# Minibinder design against a GNAT family N-acetyltransferase

The target is a GNAT family N-acetyltransferase from Bacillaceae.

Target sequence: MKFIFLDFDVIKGEEIDLHLMKTVPGNKDKNWVPAYHFNISLSGLSKPIGKIDIRIGYNENLYYGGHIGYSVNEQYRGNHYAAKAVWLLRKVAHAHEMEKLFITCNPDNIASRKTCEYVGANLLEIVDVPKENEMYQRGEKEKCIYEWVCT

Starting binder sequence: DLIKELVMEFLIELLKEFGVEYIKKGRKVIFKDKDGNEYSYSLYGYKEILKDFDSILEIAKEQ

Computed backbone of the complex, before any changes:
């Protein structure tokens, strides 16, 4: 099945906008799914205050790696901008018929756990990453697995 | 933002000298691998090209 990226360009929110910066195609040989990468900006501005990405589709690695990754620049933290950016990605998830997805983080990443809780994701488990997974090799040995019903 | 566009133009021309073909389409530059898969970058996203520079060069090796 051939995947086609949609042109989201700018997803506008109340306090922040998401600006599409790049798209990365999937690769079946490497077990990669397609992904959209956005910058986060304050509404009406183009200066990035963070970044967020969403991976489209499902495979075994996404359980541990998650569908969504994000970071907010230190000086802009404490405003729930990561959670608000995750909420805006519902537009992308819905366009690709994704009703549920995983968001994961290291157990000691309190900020990310709060982001997951803020959007209403449910903690399924805290598990060891399999040793053969590249995340384990990079030192990510445990993950909180949150399931987000993004309807 | 003229400067960001000039930086972007410099980077894609440098990639072209390394054999990477590209397509400019609207406010995006697109690189294709041998299978026709498209990697798309915003013209305002020169930092993304910098981060991916080696990966984009690998696309050219697959040609």
């Amino acid at each position: 099945m051939k995947f086609i990226f949609l042109d989201f360009d700018v997803i506008k929110g109340e306090e922040i906008d998401l600006h599409l910066m790049k798209t990365v195609p999937g690769n079946k040989d490497k077990n990669w799914v397609p992904a959209y990468h956005f910058n986060i900006s304050l509404s009406g501005l183009s200066k990035p205050i963070g970044k967020i990405d969403i991976r489209i589709g499902y495979n075994e690695n996404l359980y541990y790696g998650g569908h969504i990754g994000y970071s907010v620049n230190e000086q802009y933290r404490g405003n729930h901008y990561a959670a608000k950016a995750v909420w805006l990605l519902r537009k992308v998830a819905h366009a690709h018929e994704m009703e549920k997805l995983f968001i994961t983080c290291n157990p000691d990443n309190i900020a990310s756990r709060k982001t997951c809780e803020y959007v209403g994701a449910n903690l399924l488990e805290i598990v060891d990453v399999p040793k053969e997974n590249e995340m384990y090799q990079r030192g990510e040995k445990e993950k909180c697995i949150y399931e987000w019903v993004c309807t | 933002d003229l400067i960001k566009e000039l930086v972007m133009e410099f980077l894609i021309e440098l990639l072209k000298e390394f054999g990477v073909e590209y397509i400019k389409k609207g406010r995006k530059v697109i690189f294709k691998d041998k299978d026709g898969n498209e990697y798309s970058y915003s013209l305002y996203g020169y930092k993304e090209i910098l981060k991916d520079f080696d990966s984009i060069l690998e696309i050219a090796k697959e040609q």

All structures here are predicted, and every binding outcome is computed from their interfaces rather than measured.

## Step 1: D52->P

D52, in the binder's second helix, forms a salt bridge with target K22. With proline there, the design ranks far lower, and the starting design remains the parent sequence. The prediction finds no reliable placement for the variant. Proline removes the charge and tends to disrupt helices, and either effect could be responsible.

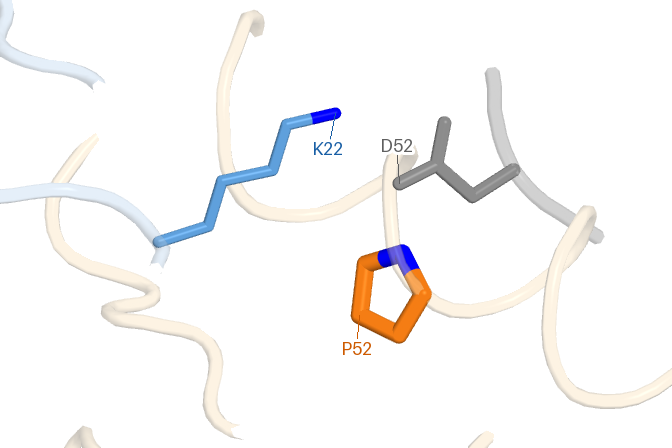
D52->P laid onto the parent's pose near target K22, with the old side chain gray, the new one orange and target residues blue. These views use one predicted model apiece and draw its polar contacts as dashes; only those that persist from model to model count as bonds in the text.

## Step 2: L6->E + N37->D

Binder L6, in the first helix, has no consistent target contact, while N37, in the third strand, rests against target P25. The pair comes out ahead in the prediction and is carried forward. E6 also lacks a consistent contact, but D37 keeps P25 and adds a salt bridge to target K2. Binder S42 gains a hydrogen bond to the target L20 backbone while losing its packing on M21, and binder Y44 reaches target V10 and H19. The new charge pair is a plausible cause, though neither mutation is tested alone.

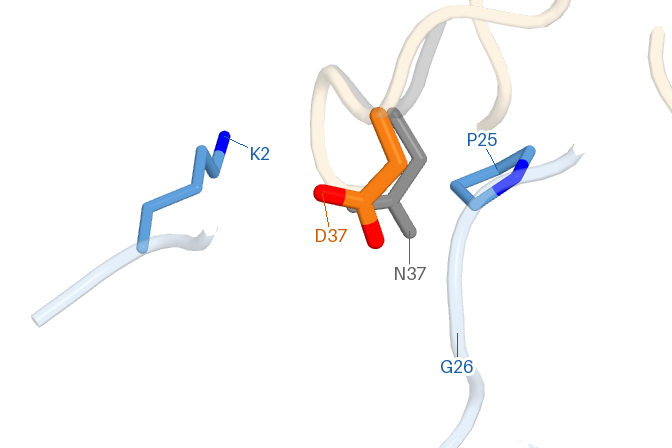
N37->D with target K2, P25 and G26.

## Step 3: Y41->F + E48->G

Binder Y41, in the third strand, lies against target K22. Binder E48, in the second helix, touches target M21 and forms a salt bridge with K22. The calculation strongly disfavors this variant, so the parent stays. No convincing complex emerges. Glycine removes the acid and may loosen the helix, although the missing tyrosine hydroxyl could also matter.

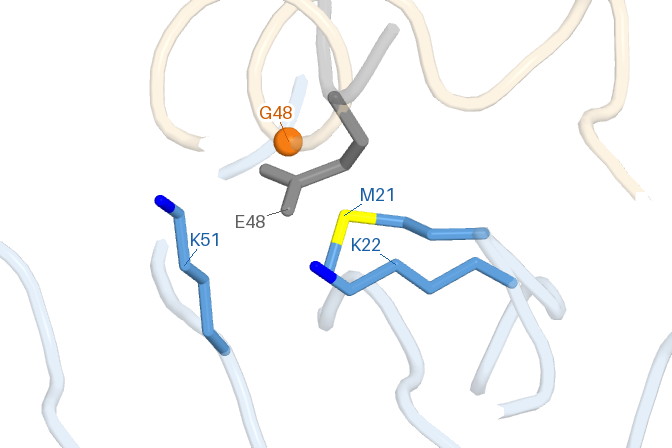
E48->G laid onto the parent's pose, with target M21, K22 and K51.

## Step 4: K28->I

K28, in the binder's second strand, makes a salt bridge with target D7. Predicted affinity is much higher with isoleucine, and this variant becomes the parent sequence. I28 sits against target D9 and L20, and neighboring binder R27 gains a salt bridge to D9. Binder S40 and S42 gain packing on target T23 and M21, while binder Y39 and Y44 lose some contacts. The benefit may come from this wider resettling as much as from the hydrophobic side chain itself.

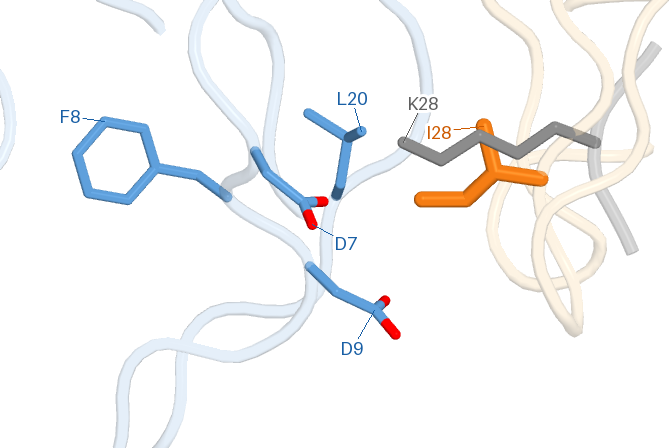
K28->I with target D7, F8, D9 and L20.

## Step 5: D37->Y + S42->M

Binder D37 pairs with target K2 and touches P25. Further along the third strand, binder S42 hydrogen-bonds to the backbone of target L20 and pairs backbone to backbone with M21. The design falls far behind in the prediction and is dropped. Its position on the target is unresolved. Tyrosine cannot form the salt bridge and methionine lacks serine's hydroxyl, so both may contribute.

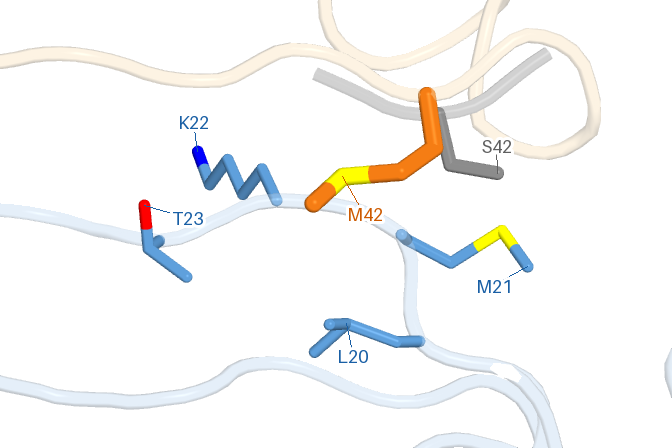
S42->M with target L20, M21, K22 and T23.

## Step 6: D37->I + Y41->P

In the parent, binder D37 contacts target K2 and P25, and binder Y41 leans on target K22. The double mutation ranks far lower and is not kept. The model offers no dependable binding mode. Isoleucine removes the charge facing K2, and proline probably distorts the strand between S40 and S42, which both pair with the target's backbone.

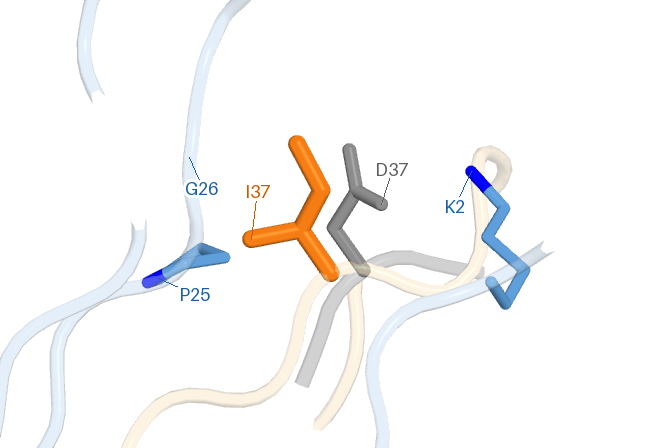
D37->I laid onto the parent's pose, with target K2, P25 and G26.

## Step 7: E38->R + Y44->F

Binder E38, in the third strand, touches target F5. Binder Y44, in the following loop, lies against target H19 and S46, with its backbone hydrogen-bonded to N39. Predicted affinity is lower, and the parent is unchanged. F44 keeps those contacts, while R38 stays on F5 and adds a hydrogen bond to its backbone and a salt bridge to target D7. However, binder D37 loses its salt bridge to target K2, which may outweigh the gains.

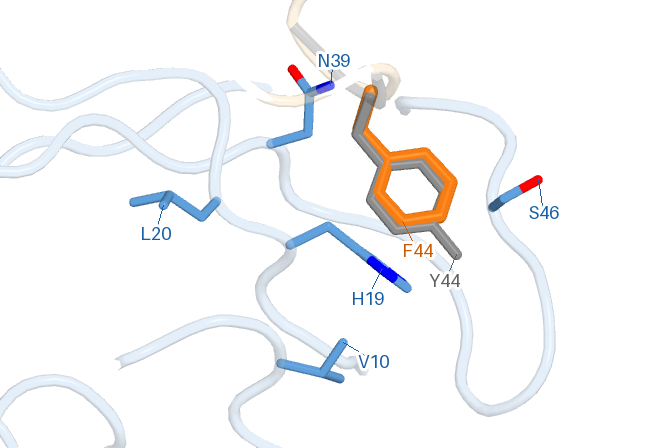
Y44->F with target V10, H19, L20, N39 and S46.

## Step 8: F18->Y

F18 lies in the binder's first helix and has no lasting contact with the target. The variant ranks about level with the parent, which is retained. Y18 finds no target partner either, likely explaining why the extra hydroxyl matters little, although binder S40 loses its packing against target T23.

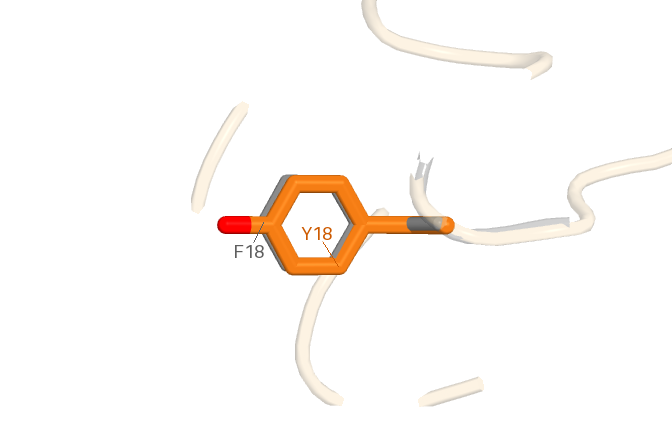
F18->Y, with no target residue close enough to be drawn.

## Step 9: K25->R + S42->M

Binder K25, in the first strand, has no regular target partner, whereas binder S42 bonds to the backbone of target L20 and M21. The pair is heavily disfavored by the calculation and discarded. It cannot be placed on the target with confidence. S42->M also appears in step 5, which suggests that methionine fits poorly here, but neither step isolates it.

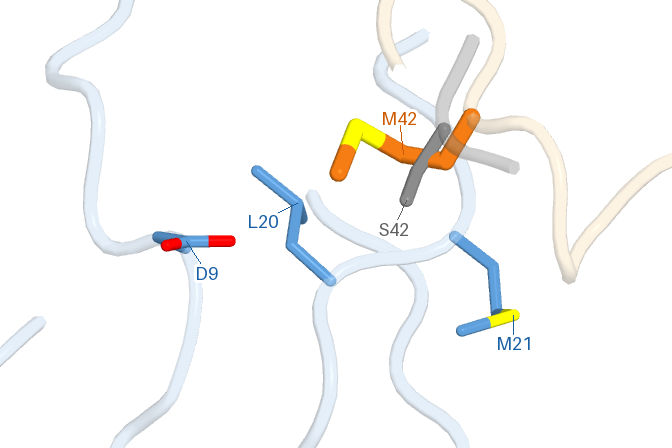
S42->M with target D9, L20 and M21.

## Step 10: E38->V + Y44->I

Binder E38 rests on target F5, and binder Y44 contacts target H19, S46 and N39. This design comes out behind in the prediction, so the parent stands. V38 only grazes target F5 and P25, and I44 keeps just H19. The shorter, branched side chains seem to cover the surface less well, despite a new hydrogen bond from binder R27 to target H19.

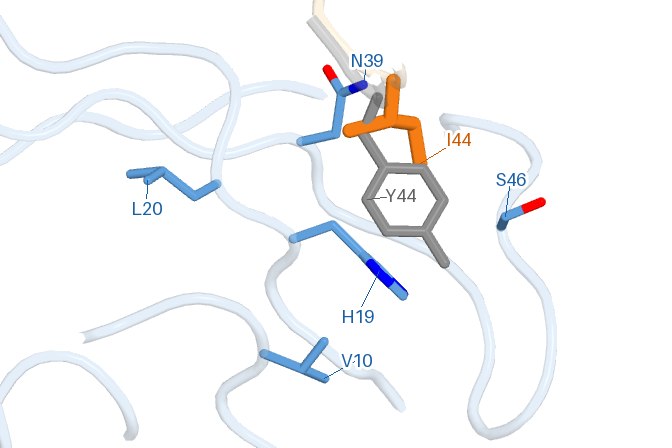
Y44->I with target V10, H19, L20, N39 and S46.

## Step 11: I28->K + F31->Y

In the binder's second strand, I28 touches target D9 and L20, while F31 has no consistent target contact. The calculation favors the pair, making it the new parent sequence. K28 regains its salt bridge to target D7 and hydrogen-bonds to the F8 backbone. Binder K25 also pairs with D7, and binder Y44 trades target S46 for V10.

This design differs from that of step 2 only by F31->Y, so the tyrosine accounts for its predicted advantage over that earlier parent. Y31 has no consistent target contact either, so its effect is presumably indirect, perhaps on how the binder's sheet sits.

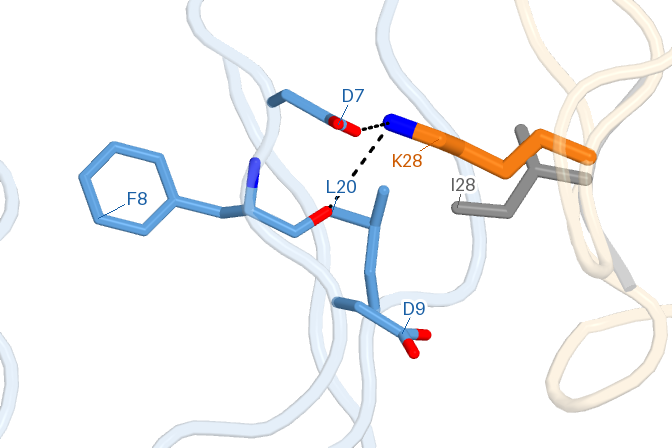
I28->K with target D7, F8, D9 and L20.

## Step 12: G45->N

G45, in the loop after the binder's third strand, lightly brushes target L20 and M21. Asparagine ranks far lower, and glycine is kept. No trustworthy complex is predicted. The loop may need glycine's backbone flexibility, or there may be no room for a side chain.

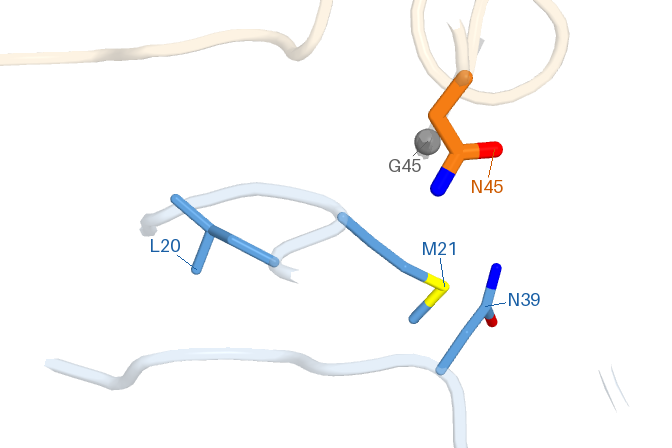
G45->N with target L20, M21 and N39.

## Step 13: S40->H + G45->L

Binder S40 hydrogen-bonds to target T23 through both backbone and side chain, and binder G45 skims target L20 and M21. Predicted affinity drops sharply, leaving the parent in place. The variant has no well-defined bound position. Both mutations add bulk beside the target strand, so crowding is a likely cause, though their effects cannot be separated.

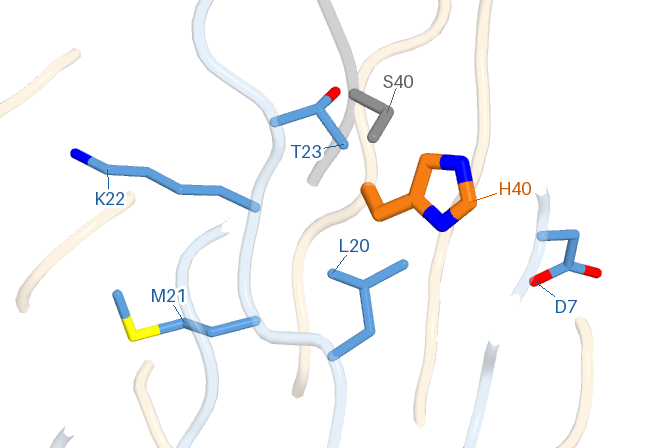
S40->H with target D7, L20, M21, K22 and T23.

## Step 14: S42->I

Binder S42 offers its hydroxyl to the backbone of target L20 and pairs with M21. Isoleucine comes out far behind in the prediction and is not adopted. I42 keeps the backbone pairing and lies against L20 and M21, but the side-chain hydrogen bond is gone. Binder K25, R27 and K28 lose their existing salt bridges, with K28 switching to target D9. A small polar residue appears to suit this position, consistent with both methionine variants.

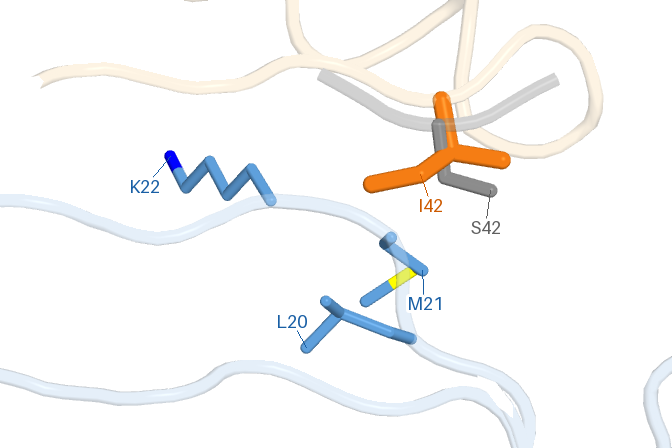
S42->I with target L20, M21 and K22.

## Step 15: K28->W + D37->F

Binder K28 engages target D7 and the F8 backbone, while binder D37 contacts target K2 and P25. The calculation disfavors the aromatic pair by a wide margin, and the parent carries on. How the variant would dock is uncertain. Each mutation replaces a salt-bridging residue with a bulky ring, which probably matches these charged patches poorly.

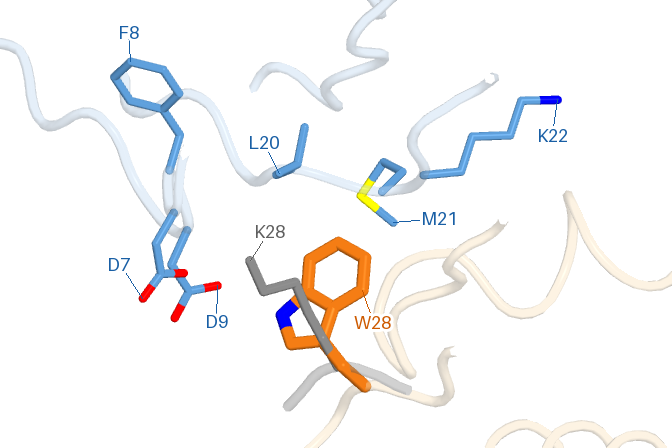
K28->W with target D7, F8, D9, L20, M21 and K22.

## Step 16: S40->Y

Binder S40 holds target T23 through backbone and hydroxyl hydrogen bonds. With tyrosine the design ranks far lower, so serine stays. Y40 keeps the backbone bonds and spreads over target L20, M21, K22 and T23, but loses the side-chain bond to T23. Binder K25 also loses target D7, and binder K28 loses the target F8 backbone. Broader packing apparently does not make up for these polar contacts.

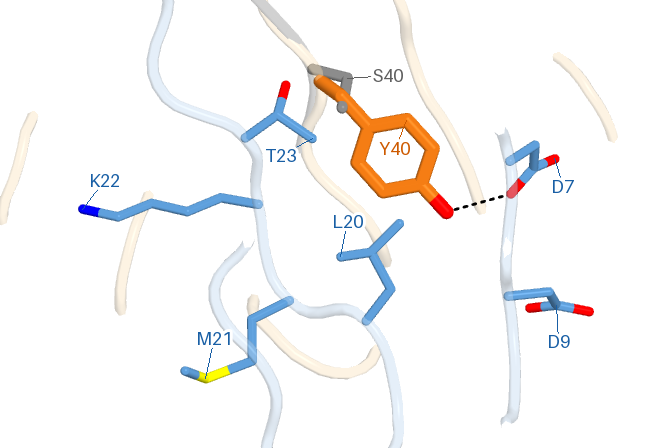
S40->Y with target D7, D9, L20, M21, K22 and T23.

## Step 17: E48->D + K51->W

Binder E48 lies against target M21 and forms salt bridges with target K22 and K51. The binder's own K51, in the same helix, sits near the like-charged target K51. Predicted affinity is far lower, and neither mutation is kept. The prediction settles on no clear complex. Aspartate may be too short to reach the lysines, or tryptophan's bulk may cost more than removing the repulsion gains.

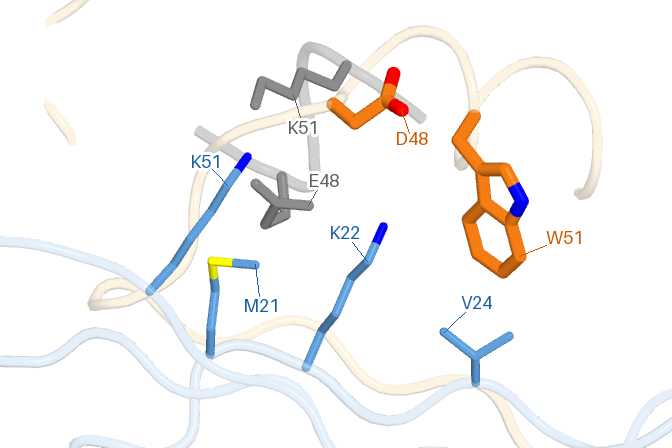
E48->D + K51->W with target M21, K22, V24 and K51.

## Step 18: K28->V + G36->E

Binder K28 bonds to target D7 and F8, and G36, at the start of the binder's third strand, makes only glancing contact with target K2. The variant is strongly disfavored by the calculation, and the parent is retained. No reliable bound arrangement is found. Since the similar isoleucine is tolerated at position 28 in step 4, losing the glycine may be the larger problem, but it is not tested alone.

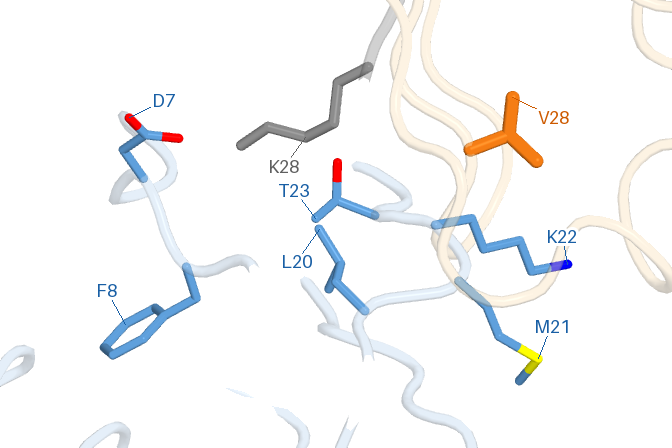
K28->V laid onto the parent's pose, with target D7, F8, L20, M21, K22 and T23.

## Final design and what the predictions favor

The best design comes from step 11. It carries L6->E + F31->Y + N37->D and ranks far above the start, with a confidently predicted interface.

Final binder sequence: DLIKEEVMEFLIELLKEFGVEYIKKGRKVIYKDKDGDEYSYSLYGYKEILKDFDSILEIAKEQ

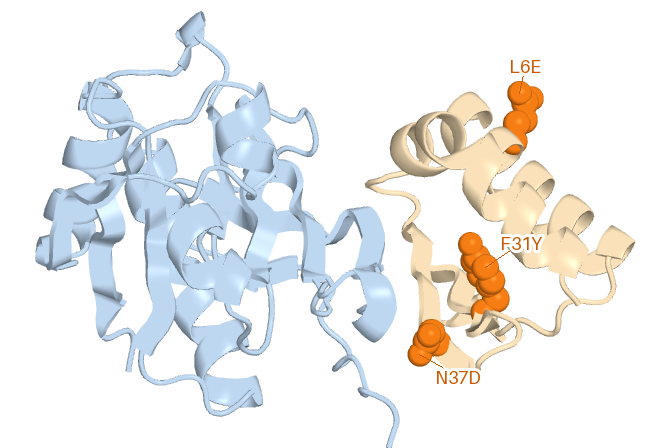
The final complex, with the target pale blue, the binder pale orange and side chains that differ from the start as orange spheres.

The predictions favor a binder strand paired with the target backbone at M21 and T23, with serines at binder positions 40 and 42 adding side-chain hydrogen bonds. Around them, binder Y39 covers target P25, Y41 covers K22, Y44 covers V10 and H19, and E38 rests on F5.

Complementary charges surround this strand in the favored design: binder D37 faces target K2, binder E48 and D52 face target K22, and binder K25, R27 and K28 face target D7 and D9. Binder position 28 can also take isoleucine, which ranks well above lysine when F31 is present. With K28, tyrosine is favored at position 31 despite having no consistent target contact.

The calculation disfavors bulky replacements for binder S40 and S42, even when they add packing, and proline at position 52. Variants that replace binder G45 also rank far lower. So do those that replace G36, D37, Y41 or E48, though that evidence comes only from paired mutations.